Changing a minibinder against a cyclic nucleotide-binding domain-containing protein

The target is a cyclic nucleotide-binding domain-containing protein from Flavobacteriaceae.

Target sequence: MIPTAINLAKLSKAPFFSTLSQEQLEQVAQEAQEYSFDAGEIIRSTDETNNPFWILLYGSWSMKRYLNSTQKPVVYETGRLGSWHGGISLIDTIATAEIKATSHSYIMRVPQDLMAKWIRDGFPIQEHLLKGIAFGGKLLLDHFYSKK

Starting minibinder sequence: MDIFDFLKSSGDEDEGEKLFNELKKSSDFDSNDYDEPYDSLDSNDPKKKVIVAVYMIKYLEEKIDDDDDDANEIIEELKKYAKMALSVLKLAKK

Predicted structure:
């Protein structure tokens, strides 16, 4: 997994970043890293002490997670640009969740402290984080109540 | 729980209880309606959605048997999501 230079035009098309000023977009491109993945490749961070945010800039991906309380995994696949995974509790181990590219994809990696810095600096991104958190909760509730 | 303590200290507890009671009055409310608290609330205000989510978790805790380890696991996961949302809101206030 080798980082690539972030393309500002691609970055600005993802809804997660679409309302940032040009200066803010340039700062995101300078401070974060982008990775490319082929279909079937696992998105992972082998040496990180924190669970970084991964943000889809192009392509598609899936998440599969087993919980002790469910016999079927929670599965979610999307091509929605600006969707994100990670950043939630370090207690969520890689062994209980798999994030995999389902097509050729460009995915941004953002450490948690960098995301926090952008929020403090007034980047208009908090709504996208809150919507993603709410959606994750809905997936868990739907799986628990609907698939028993 | 840090999330409930945060809501008390911020003065948002009464608003959350009011919003949750409005949801409970819906004639369409059932267990599947818990999937829609974020969508059914008026507002582009993410703070109100988080507050309602916290009270929905509290409602589920009251309905779930203490001995149901599977359900309690889901509740604990939902609390982590709510805690993260509150952290985002706290950072955005600075």
């Amino acid at each position: 997994m080798i980082p690539t230079a972030i393309n500002l035009a691609k970055l600005s098309k993802a809804p997660f970043f679409s309302t940032l000023s040009q200066e803010q977009l340039e700062q995101v491109a300078q401070e974060a890293q982008e990775y490319s993945f082929d279909a079937g490749e696992i998105i992972r961070s082998t040496d990180e002490t924190n669970n970084p945010f991964w943000i889809l800039l192009y392509g598609s991906w899936s998440m599969k997670r087993y919980l002790n309380s469910t016999q079927k995994p929670v599965v979610y696949e999307t091509g929605r640009l600006g969707s994100w995974h990670g950043g939630i509790s370090l207690i969520d181990t890689i062994a209980t969740a798999e994030i995999k590219a389902t097509s050729h994809s460009y995915i941004m990696r953002v450490p948690q402290d960098l995301m926090a810095k952008w929020i403090r600096d007034g980047f208009p991104i908090q709504e996208h984080l809150l919507k993603g958190i709410a959606f994750g909760g809905k997936l868990l509730l739907d799986h628990f109540y609907s698939k028993k | 729980m840090d999330i409930f303590d945060f809501l008390k200290s911020s003065g948002d507890e009464d608003e959350g209880e009011k919003l949750f009671n409005e949801l409970k009055k819906s004639s369409d409310f059932d267990s599947n309606d818990y999937d829609e608290p974020y969508d059914s609330l008026d507002s582009n205000d993410p703070k109100k959605k988080v507050i309602v989510a916290v009270y929905m978790i509290k409602y589920l805790e009251e309905k779930i048997d203490d001995d149901d380890d599977d359900a309690n696991e889901i509740i604990e996961e939902l609390k982590k999501y709510a805690k993260m949302a509150l952290s985002v809101l706290k950072l955005a206030k600075k």

Every structure and outcome here comes from prediction rather than measurement.

The first trial puts glutamate in place of Asp70, in the binder's fifth helix, where the aspartate only grazes the target's Asn68, Ser69 and Phe144. Introduced into the starting design, our first reference, this change produces no net difference in predicted binding. The longer side chain meets the target's Ser69, Thr70 and Phe144 and forms a salt bridge with Lys147. Such a bridge may be worth little if water competes for both charges. The reference stays as it is.

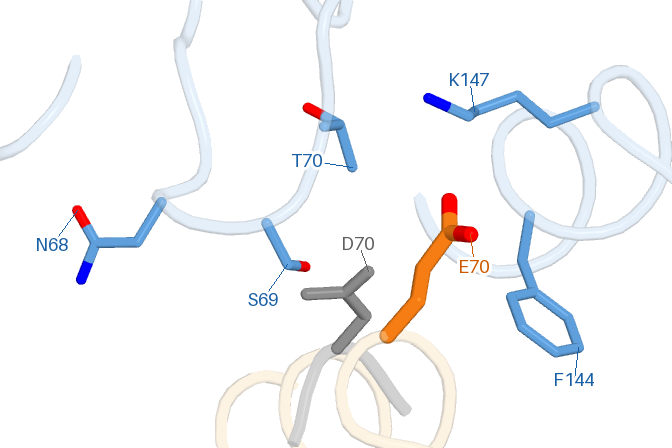
Glutamate (orange) in place of Asp70 (gray), with target residues in blue, including Ser69, Phe144 and Lys147. Dashes in these pictures mark polar contacts in a single prediction; the text follows the consensus of the predictions, so the two can differ.

The second trial combines tyrosine in place of Leu60, in the fourth helix, with isoleucine in place of Leu89, in the fifth. Leu60 brushes the target's Leu141 and Tyr145, while Leu89 rests on its Leu130. Here's the takeaway for this pair: predicted binding improves. The binder repositions, Tyr60 lies against the target's Gly137, Lys138 and Leu141, and Ile89 still meets Leu130. Glycine leaves an opening on a helix that a broad ring could cover, though this trial cannot separate the two changes. Both enter the new reference.

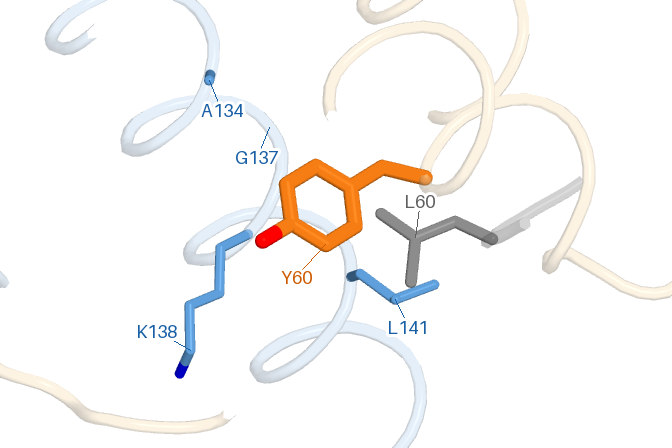
Tyrosine in place of Leu60 near the target's Gly137, Lys138 and Leu141, with the old binder laid onto the new pose.

The third trial uses isoleucine in place of Leu41, in a binder loop, and valine in place of Lys80, in the fifth helix. Neither original residue has a lasting hold on the target. It would seem that these changes leave predicted affinity lower. The replacements make no consistent contact either, and the binder settles differently. Valine suits helices less well than lysine, which might contribute, but neither change is isolated. Both are dropped.

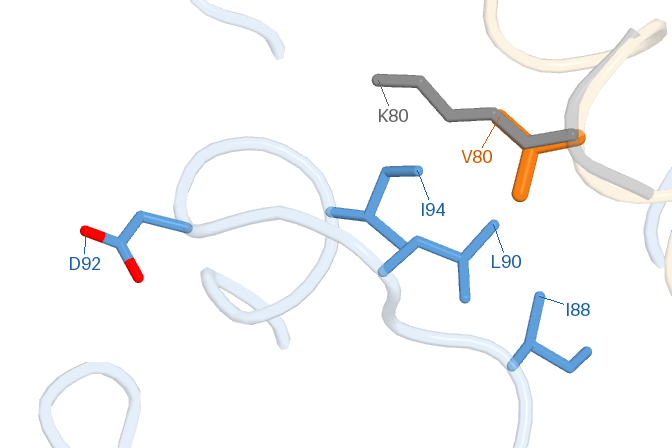
Valine in place of Lys80, with the target's Ile88, Leu90, Asp92 and Ile94.

The fourth trial places glutamate instead of Asp42, a binder loop residue that does not engage the target. In our computational screen, this change is predicted to weaken binding. Glu42 also stays clear of the target, while the binder moves and its Lys94 reaches the target's Arg120. The contacts do not explain the loss, and Asp42 is kept.

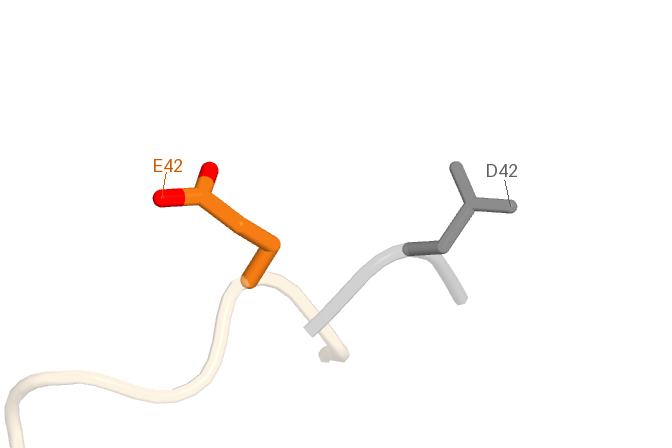
Glutamate in place of Asp42, with the old binder laid onto the new pose and no target residue close enough to draw.

The fifth trial has alanine in place of Ser9, which sits in the binder's first helix, away from the interface. Once alanine is in the sequence, affinity is expected to be lower. Ala9 is also out of contact, and since alanine generally favors helices, there is no evident reason for the result. Ser9 stays.

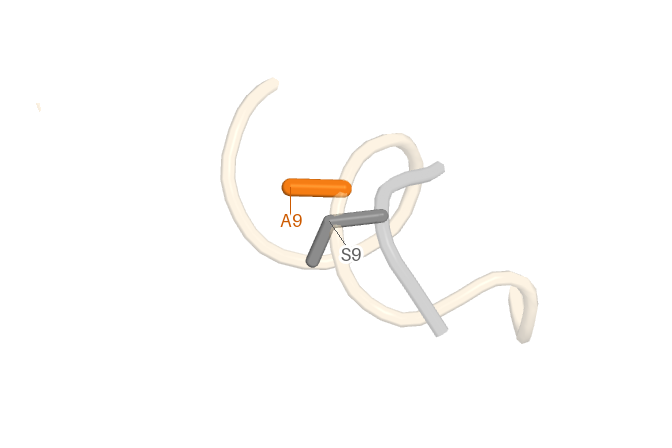
Alanine in place of Ser9, with the old binder laid onto the new pose and no target residue close enough to draw.

The sixth trial puts glutamine in place of Asp70 and histidine in place of Tyr81, both in the fifth helix. In the present reference, Asp70 touches the target's Ser69 and pairs with Lys147. Tyr81 hydrogen-bonds to the target's Arg65 and nestles against Ile88, Ile133, Gly136, Gly137 and Leu140. Predicted binding by this variant trails that of the reference. Neutral Gln70 meets Ser69, Thr70 and Phe144 but cannot make the salt bridge. In a shifted complex, His81 bonds to the backbone of Ile133 and Gly137 but loses Arg65 and Ile88. Either the missing charge or the smaller, more polar ring could be responsible, and neither change is kept.

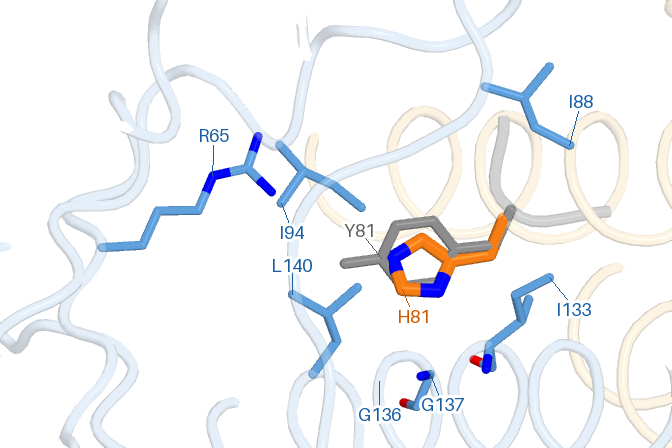
Histidine in place of Tyr81, with target residues including Arg65, Ile133, Gly137 and Leu140.

The seventh trial tries valine in place of Pro37, a residue of the binder's third helix with no regular target partner. Introduced into the reference, valine produces a loss in predicted binding. It finds no partner of its own. Proline's rigid backbone may help shape this stretch, but the contacts offer no explanation. Pro37 remains.

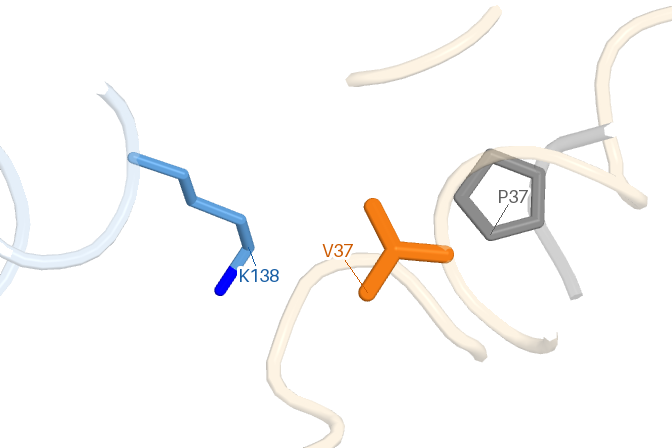
Valine in place of Pro37, with the target's Lys138.

The eighth trial puts leucine back in place of Tyr60, whose ring covers the target's Gly137, Lys138 and Leu141, while retaining the binder's Ile89. Here's the takeaway for this reversal: modelled binding deteriorates. The binder shifts, and Leu60 only skims the target's Leu141 and Tyr145. This isolates a benefit from tyrosine, probably because its ring spans a surface that leucine cannot. Tyr60 is retained.

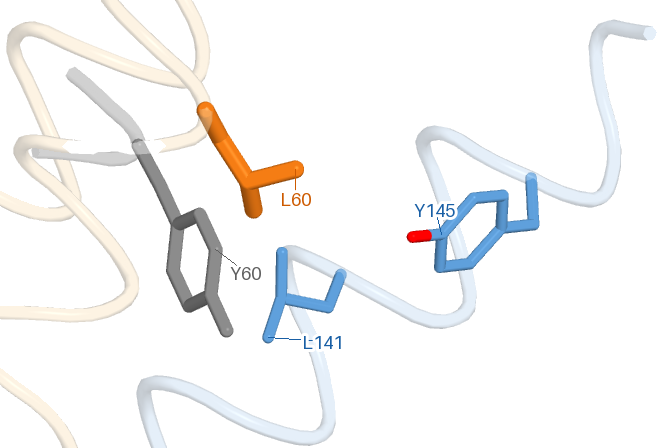
Leucine in place of Tyr60 near the target's Leu141 and Tyr145, with the old binder laid onto the new pose.

The ninth trial uses asparagine in place of Lys63, in the fourth helix. This lysine leans on the target's Leu141 and hydrogen-bonds through its backbone to Tyr145. It would seem that asparagine leaves computed affinity lower. Asn63 holds neither contact, and the binder adopts a different position. Lysine's long hydrocarbon stem probably offers Leu141 a nonpolar surface that a short amide lacks. Lys63 stays.

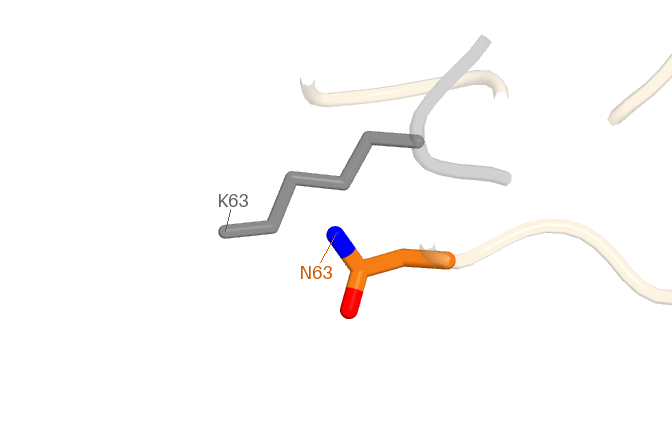
Asparagine in place of Lys63, with the old binder laid onto the new pose and no target residue close enough to draw.

The tenth trial puts phenylalanine in place of both Lys24 and Tyr81. Lys24, in the binder's second helix, is clear of the target, whereas Tyr81 bonds to the target's Arg65 and covers the patch around Gly136. In our computational screen, the pair is predicted to weaken binding. Phe24 makes no contact. Phe81 still touches Arg65, Ile133, Gly136 and Gly137, but loses the hydrogen bond, along with Ile88 and Leu140. The missing hydroxyl is a plausible cause, though Phe24 may share the blame. Both are discarded.

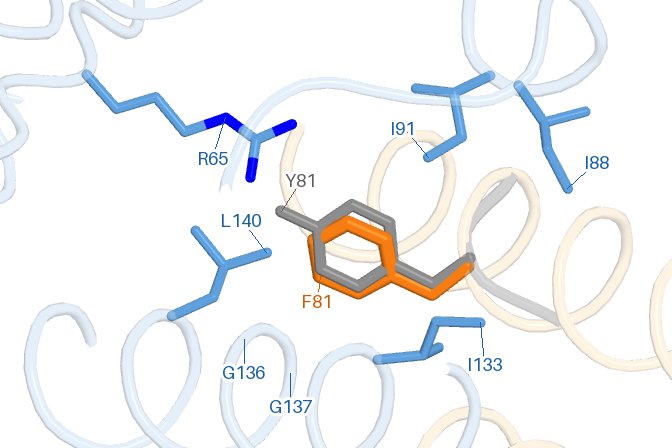
Phenylalanine in place of Tyr81, with target residues including Arg65, Ile133, Gly136 and Gly137.

The eleventh trial has leucine in place of the binder's Val88, which faces the target's Gln126, Leu129 and Leu130 from the fifth helix. Once leucine is in the sequence, predicted affinity is much higher. It keeps Leu129 and Leu130, reaches the target's Ile88, and makes a backbone hydrogen bond to Gln126. Farther away, the binder's Asp33 and Tyr34 gain contact with the target's Arg80 and Ser83, respectively. Leucine's extra reach and greater liking for helices probably seat the binder better in this hydrophobic patch. This design becomes the reference.

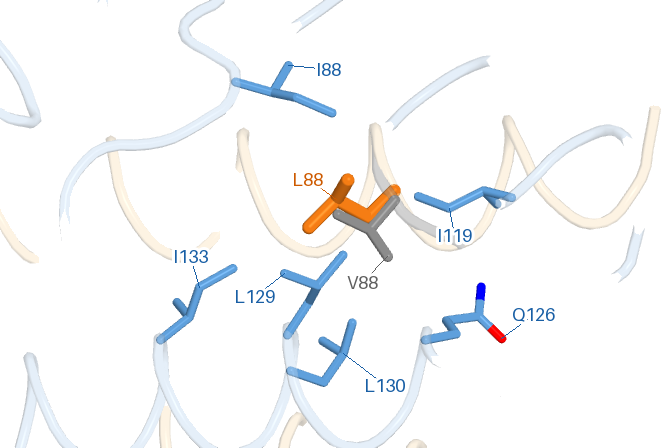
Leucine in place of the binder's Val88, with target residues including Ile88, Gln126, Leu129 and Leu130.

The twelfth trial combines leucine in place of Ala53 with valine in place of Lys80. Ala53, in the fourth helix, sits against the target's Leu130, and Lys80 now touches its Ile94. Predicted binding by this variant falls far behind that of the reference. Leu53 only grazes the target's Ile133, and Val80 meets Ile91 instead of Ile94. The binder moves, and its Asp33 and Tyr34 lose their contacts with the target's Arg80, Ser83 and Phe135. Leucine may be too bulky where alanine fits closely, but valine could also contribute. Neither is adopted.

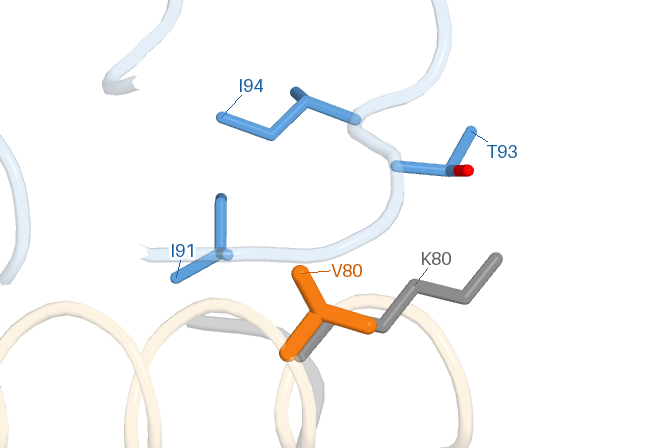
Valine in place of Lys80, with the target's Ile91, Thr93 and Ile94.

The thirteenth trial tests phenylalanine in place of Lys24 alone, a binder position still out of contact with the target. Introduced into the reference, it produces a large loss in predicted binding. Phe24 touches nothing on the target, yet the binder shifts and the same Asp33 and Tyr34 contacts disappear. The effect appears indirect, perhaps through a disturbance of the binder's own fold. Lys24 is kept.

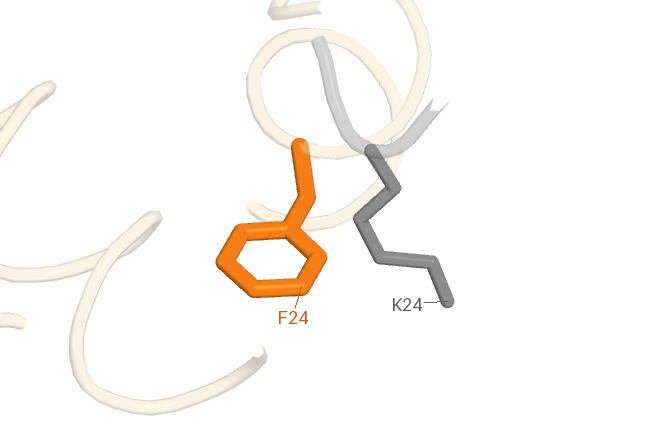
Phenylalanine in place of Lys24, with the old binder laid onto the new pose and no target residue close enough to draw.

The fourteenth trial again uses phenylalanine in place of the noncontacting Lys24, now with glutamate in place of Asp35. This aspartate, in the binder's third helix, forms salt bridges with the target's Arg80 and Lys131. Here's the takeaway for the combination: predicted binding deteriorates sharply. The binder is displaced, Phe24 remains out of contact, and Glu35 merely brushes the target's Lys138, with its bridges gone. Since Phe24 is costly by itself, glutamate's share is unclear. The reference stands.

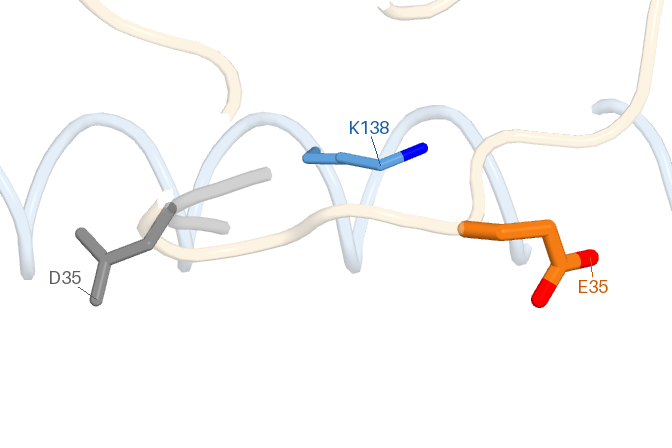
Glutamate in place of Asp35 near the target's Lys138, with the old binder laid onto the new pose.

The fifteenth trial makes a single change, glutamate in place of Asp35, the binder's partner for the target's Arg80 and Lys131. It would seem that glutamate leaves predicted affinity far lower. Glu35 has no lasting target contact, and the binder's Val50 loses the target's Gln126. The charge is the same, so geometry is the likely problem: the extra methylene may carry the carboxylate away from its partners. Asp35 stays.

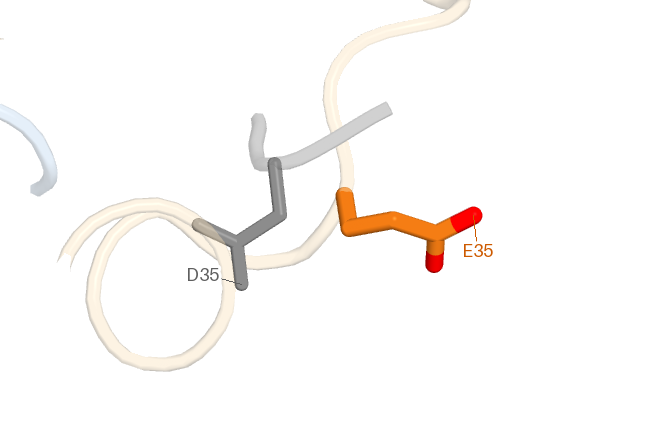
Glutamate in place of Asp35, with the old binder laid onto the new pose and no target residue close enough to draw.

The sixteenth trial pairs isoleucine in place of Leu41, still clear of the target, with phenylalanine in place of Tyr81, which bonds to the target's Arg65 and lies on Ile133, Gly136, Gly137 and Leu140. In our computational screen, these changes are predicted to weaken binding. Ile41 makes no contact, and Phe81 preserves the packing but not the hydrogen bond. That again suggests a role for the hydroxyl, although Ile41 also appeared in an earlier setback. Both are set aside.

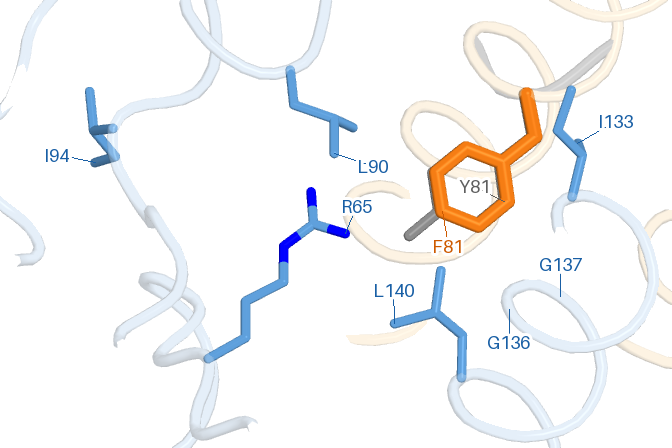
Phenylalanine in place of Tyr81, with target residues including Arg65, Ile133, Gly136 and Leu140.

The seventeenth trial has leucine in place of Ala53, which adjoins the target's Leu130, and methionine in place of Asp70, which pairs with its Lys147. Once both are in the sequence, affinity is expected to be much lower. Leu53 again only skims the target's Ile133, while Met70 exchanges the salt bridge for contact with the target's Thr70 and Phe144. The binder's Asp33, Tyr38 and Val50 also lose contacts. Crowding at position 53 would fit both trials containing Leu53, but the lost charge may matter too. The reference is unchanged.

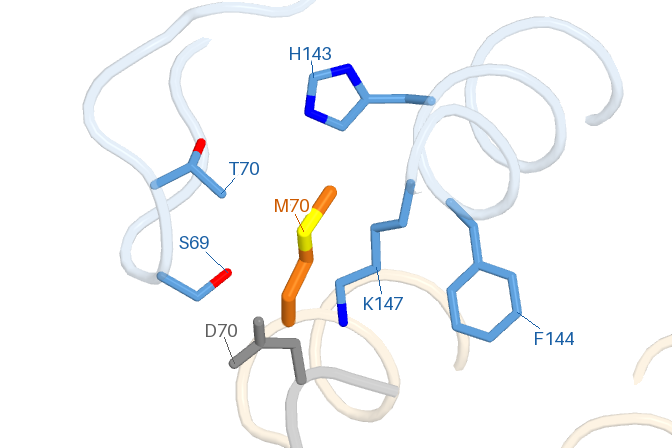
Methionine in place of Asp70, with target residues including Thr70, Phe144 and Lys147.

The eighteenth trial puts lysine in place of Glu73 and phenylalanine in place of Tyr81. From the fifth helix, Glu73 lies along the target's Leu67, Asn68 and Ser69, hydrogen-bonding to that loop's backbone and to the serine. Tyr81 bonds to the target's Arg65 and covers the Gly136 patch. Predicted binding by this variant trails the reference by a wide margin. The complex is too uncertain for new contacts to be read. Lysine cannot accept hydrogen bonds as glutamate does, and earlier Phe81 variants still gave interpretable complexes, so suspicion falls on Lys73 without proof. Neither change is kept.

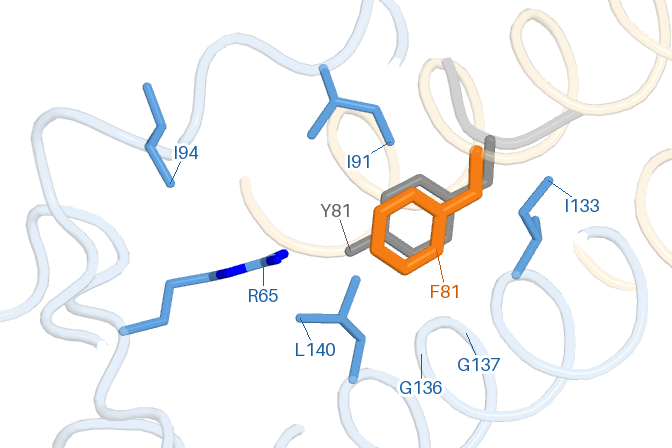
Phenylalanine in place of Tyr81, with target residues including Arg65, Ile133, Gly137 and Leu140.

The best design overall comes from the eleventh trial and carries Tyr60, Leu88 and Ile89. It is predicted to bind far better than the starting design, with a confidently modelled interface.

Final minibinder sequence: MDIFDFLKSSGDEDEGEKLFNELKKSSDFDSNDYDEPYDSLDSNDPKKKVIVAVYMIKYYEEKIDDDDDDANEIIEELKKYAKMALSLIKLAKK

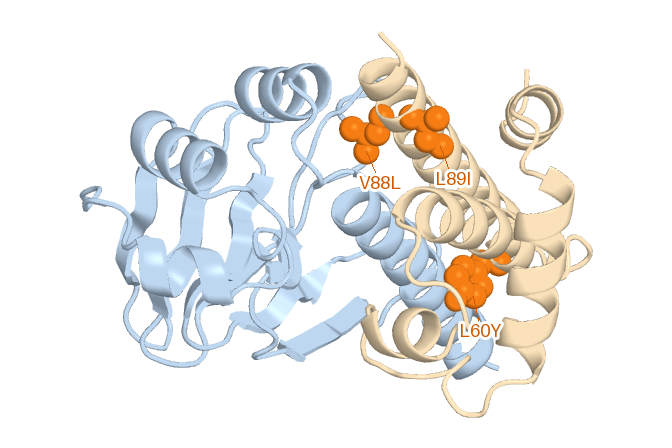
The whole final complex, with the target in pale blue, the binder in pale orange and the side chains that differ from the start as orange spheres.

The predictions favor a binder that lays its fourth and fifth helices along the target's helical surface from Gln126 to Tyr145. The clearest preferences are for leucine at binder position 88, reaching the target's Ile88, Leu129 and Leu130, and tyrosine at 60, covering Gly137, Lys138 and Leu141. The long stem of the binder's Lys63 also suits Leu141. Its Ile74, Leu78, Met84 and Leu91 supply further nonpolar contact but were not varied, and Ile89 has no demonstrated benefit of its own. A small residue at 53 and tyrosine at 81, with its hydroxyl toward the target's Arg65, appear preferable, though that evidence comes from paired changes.

Around this core, the predictions favor well-placed acids. Binder position 35 wants aspartate specifically, facing the target's Arg80 and Lys131. More tentatively, position 70 suits either acid near the target's Lys147, and 73 suits glutamate against the Leu67 to Ser69 loop. They argue against lengthening Asp35, shortening Lys63, adding bulk at 53 or reversing the charge at 73. They also caution against treating residues outside the interface as free to change, since single changes at binder positions 9, 24, 37 and 42 each lower predicted binding.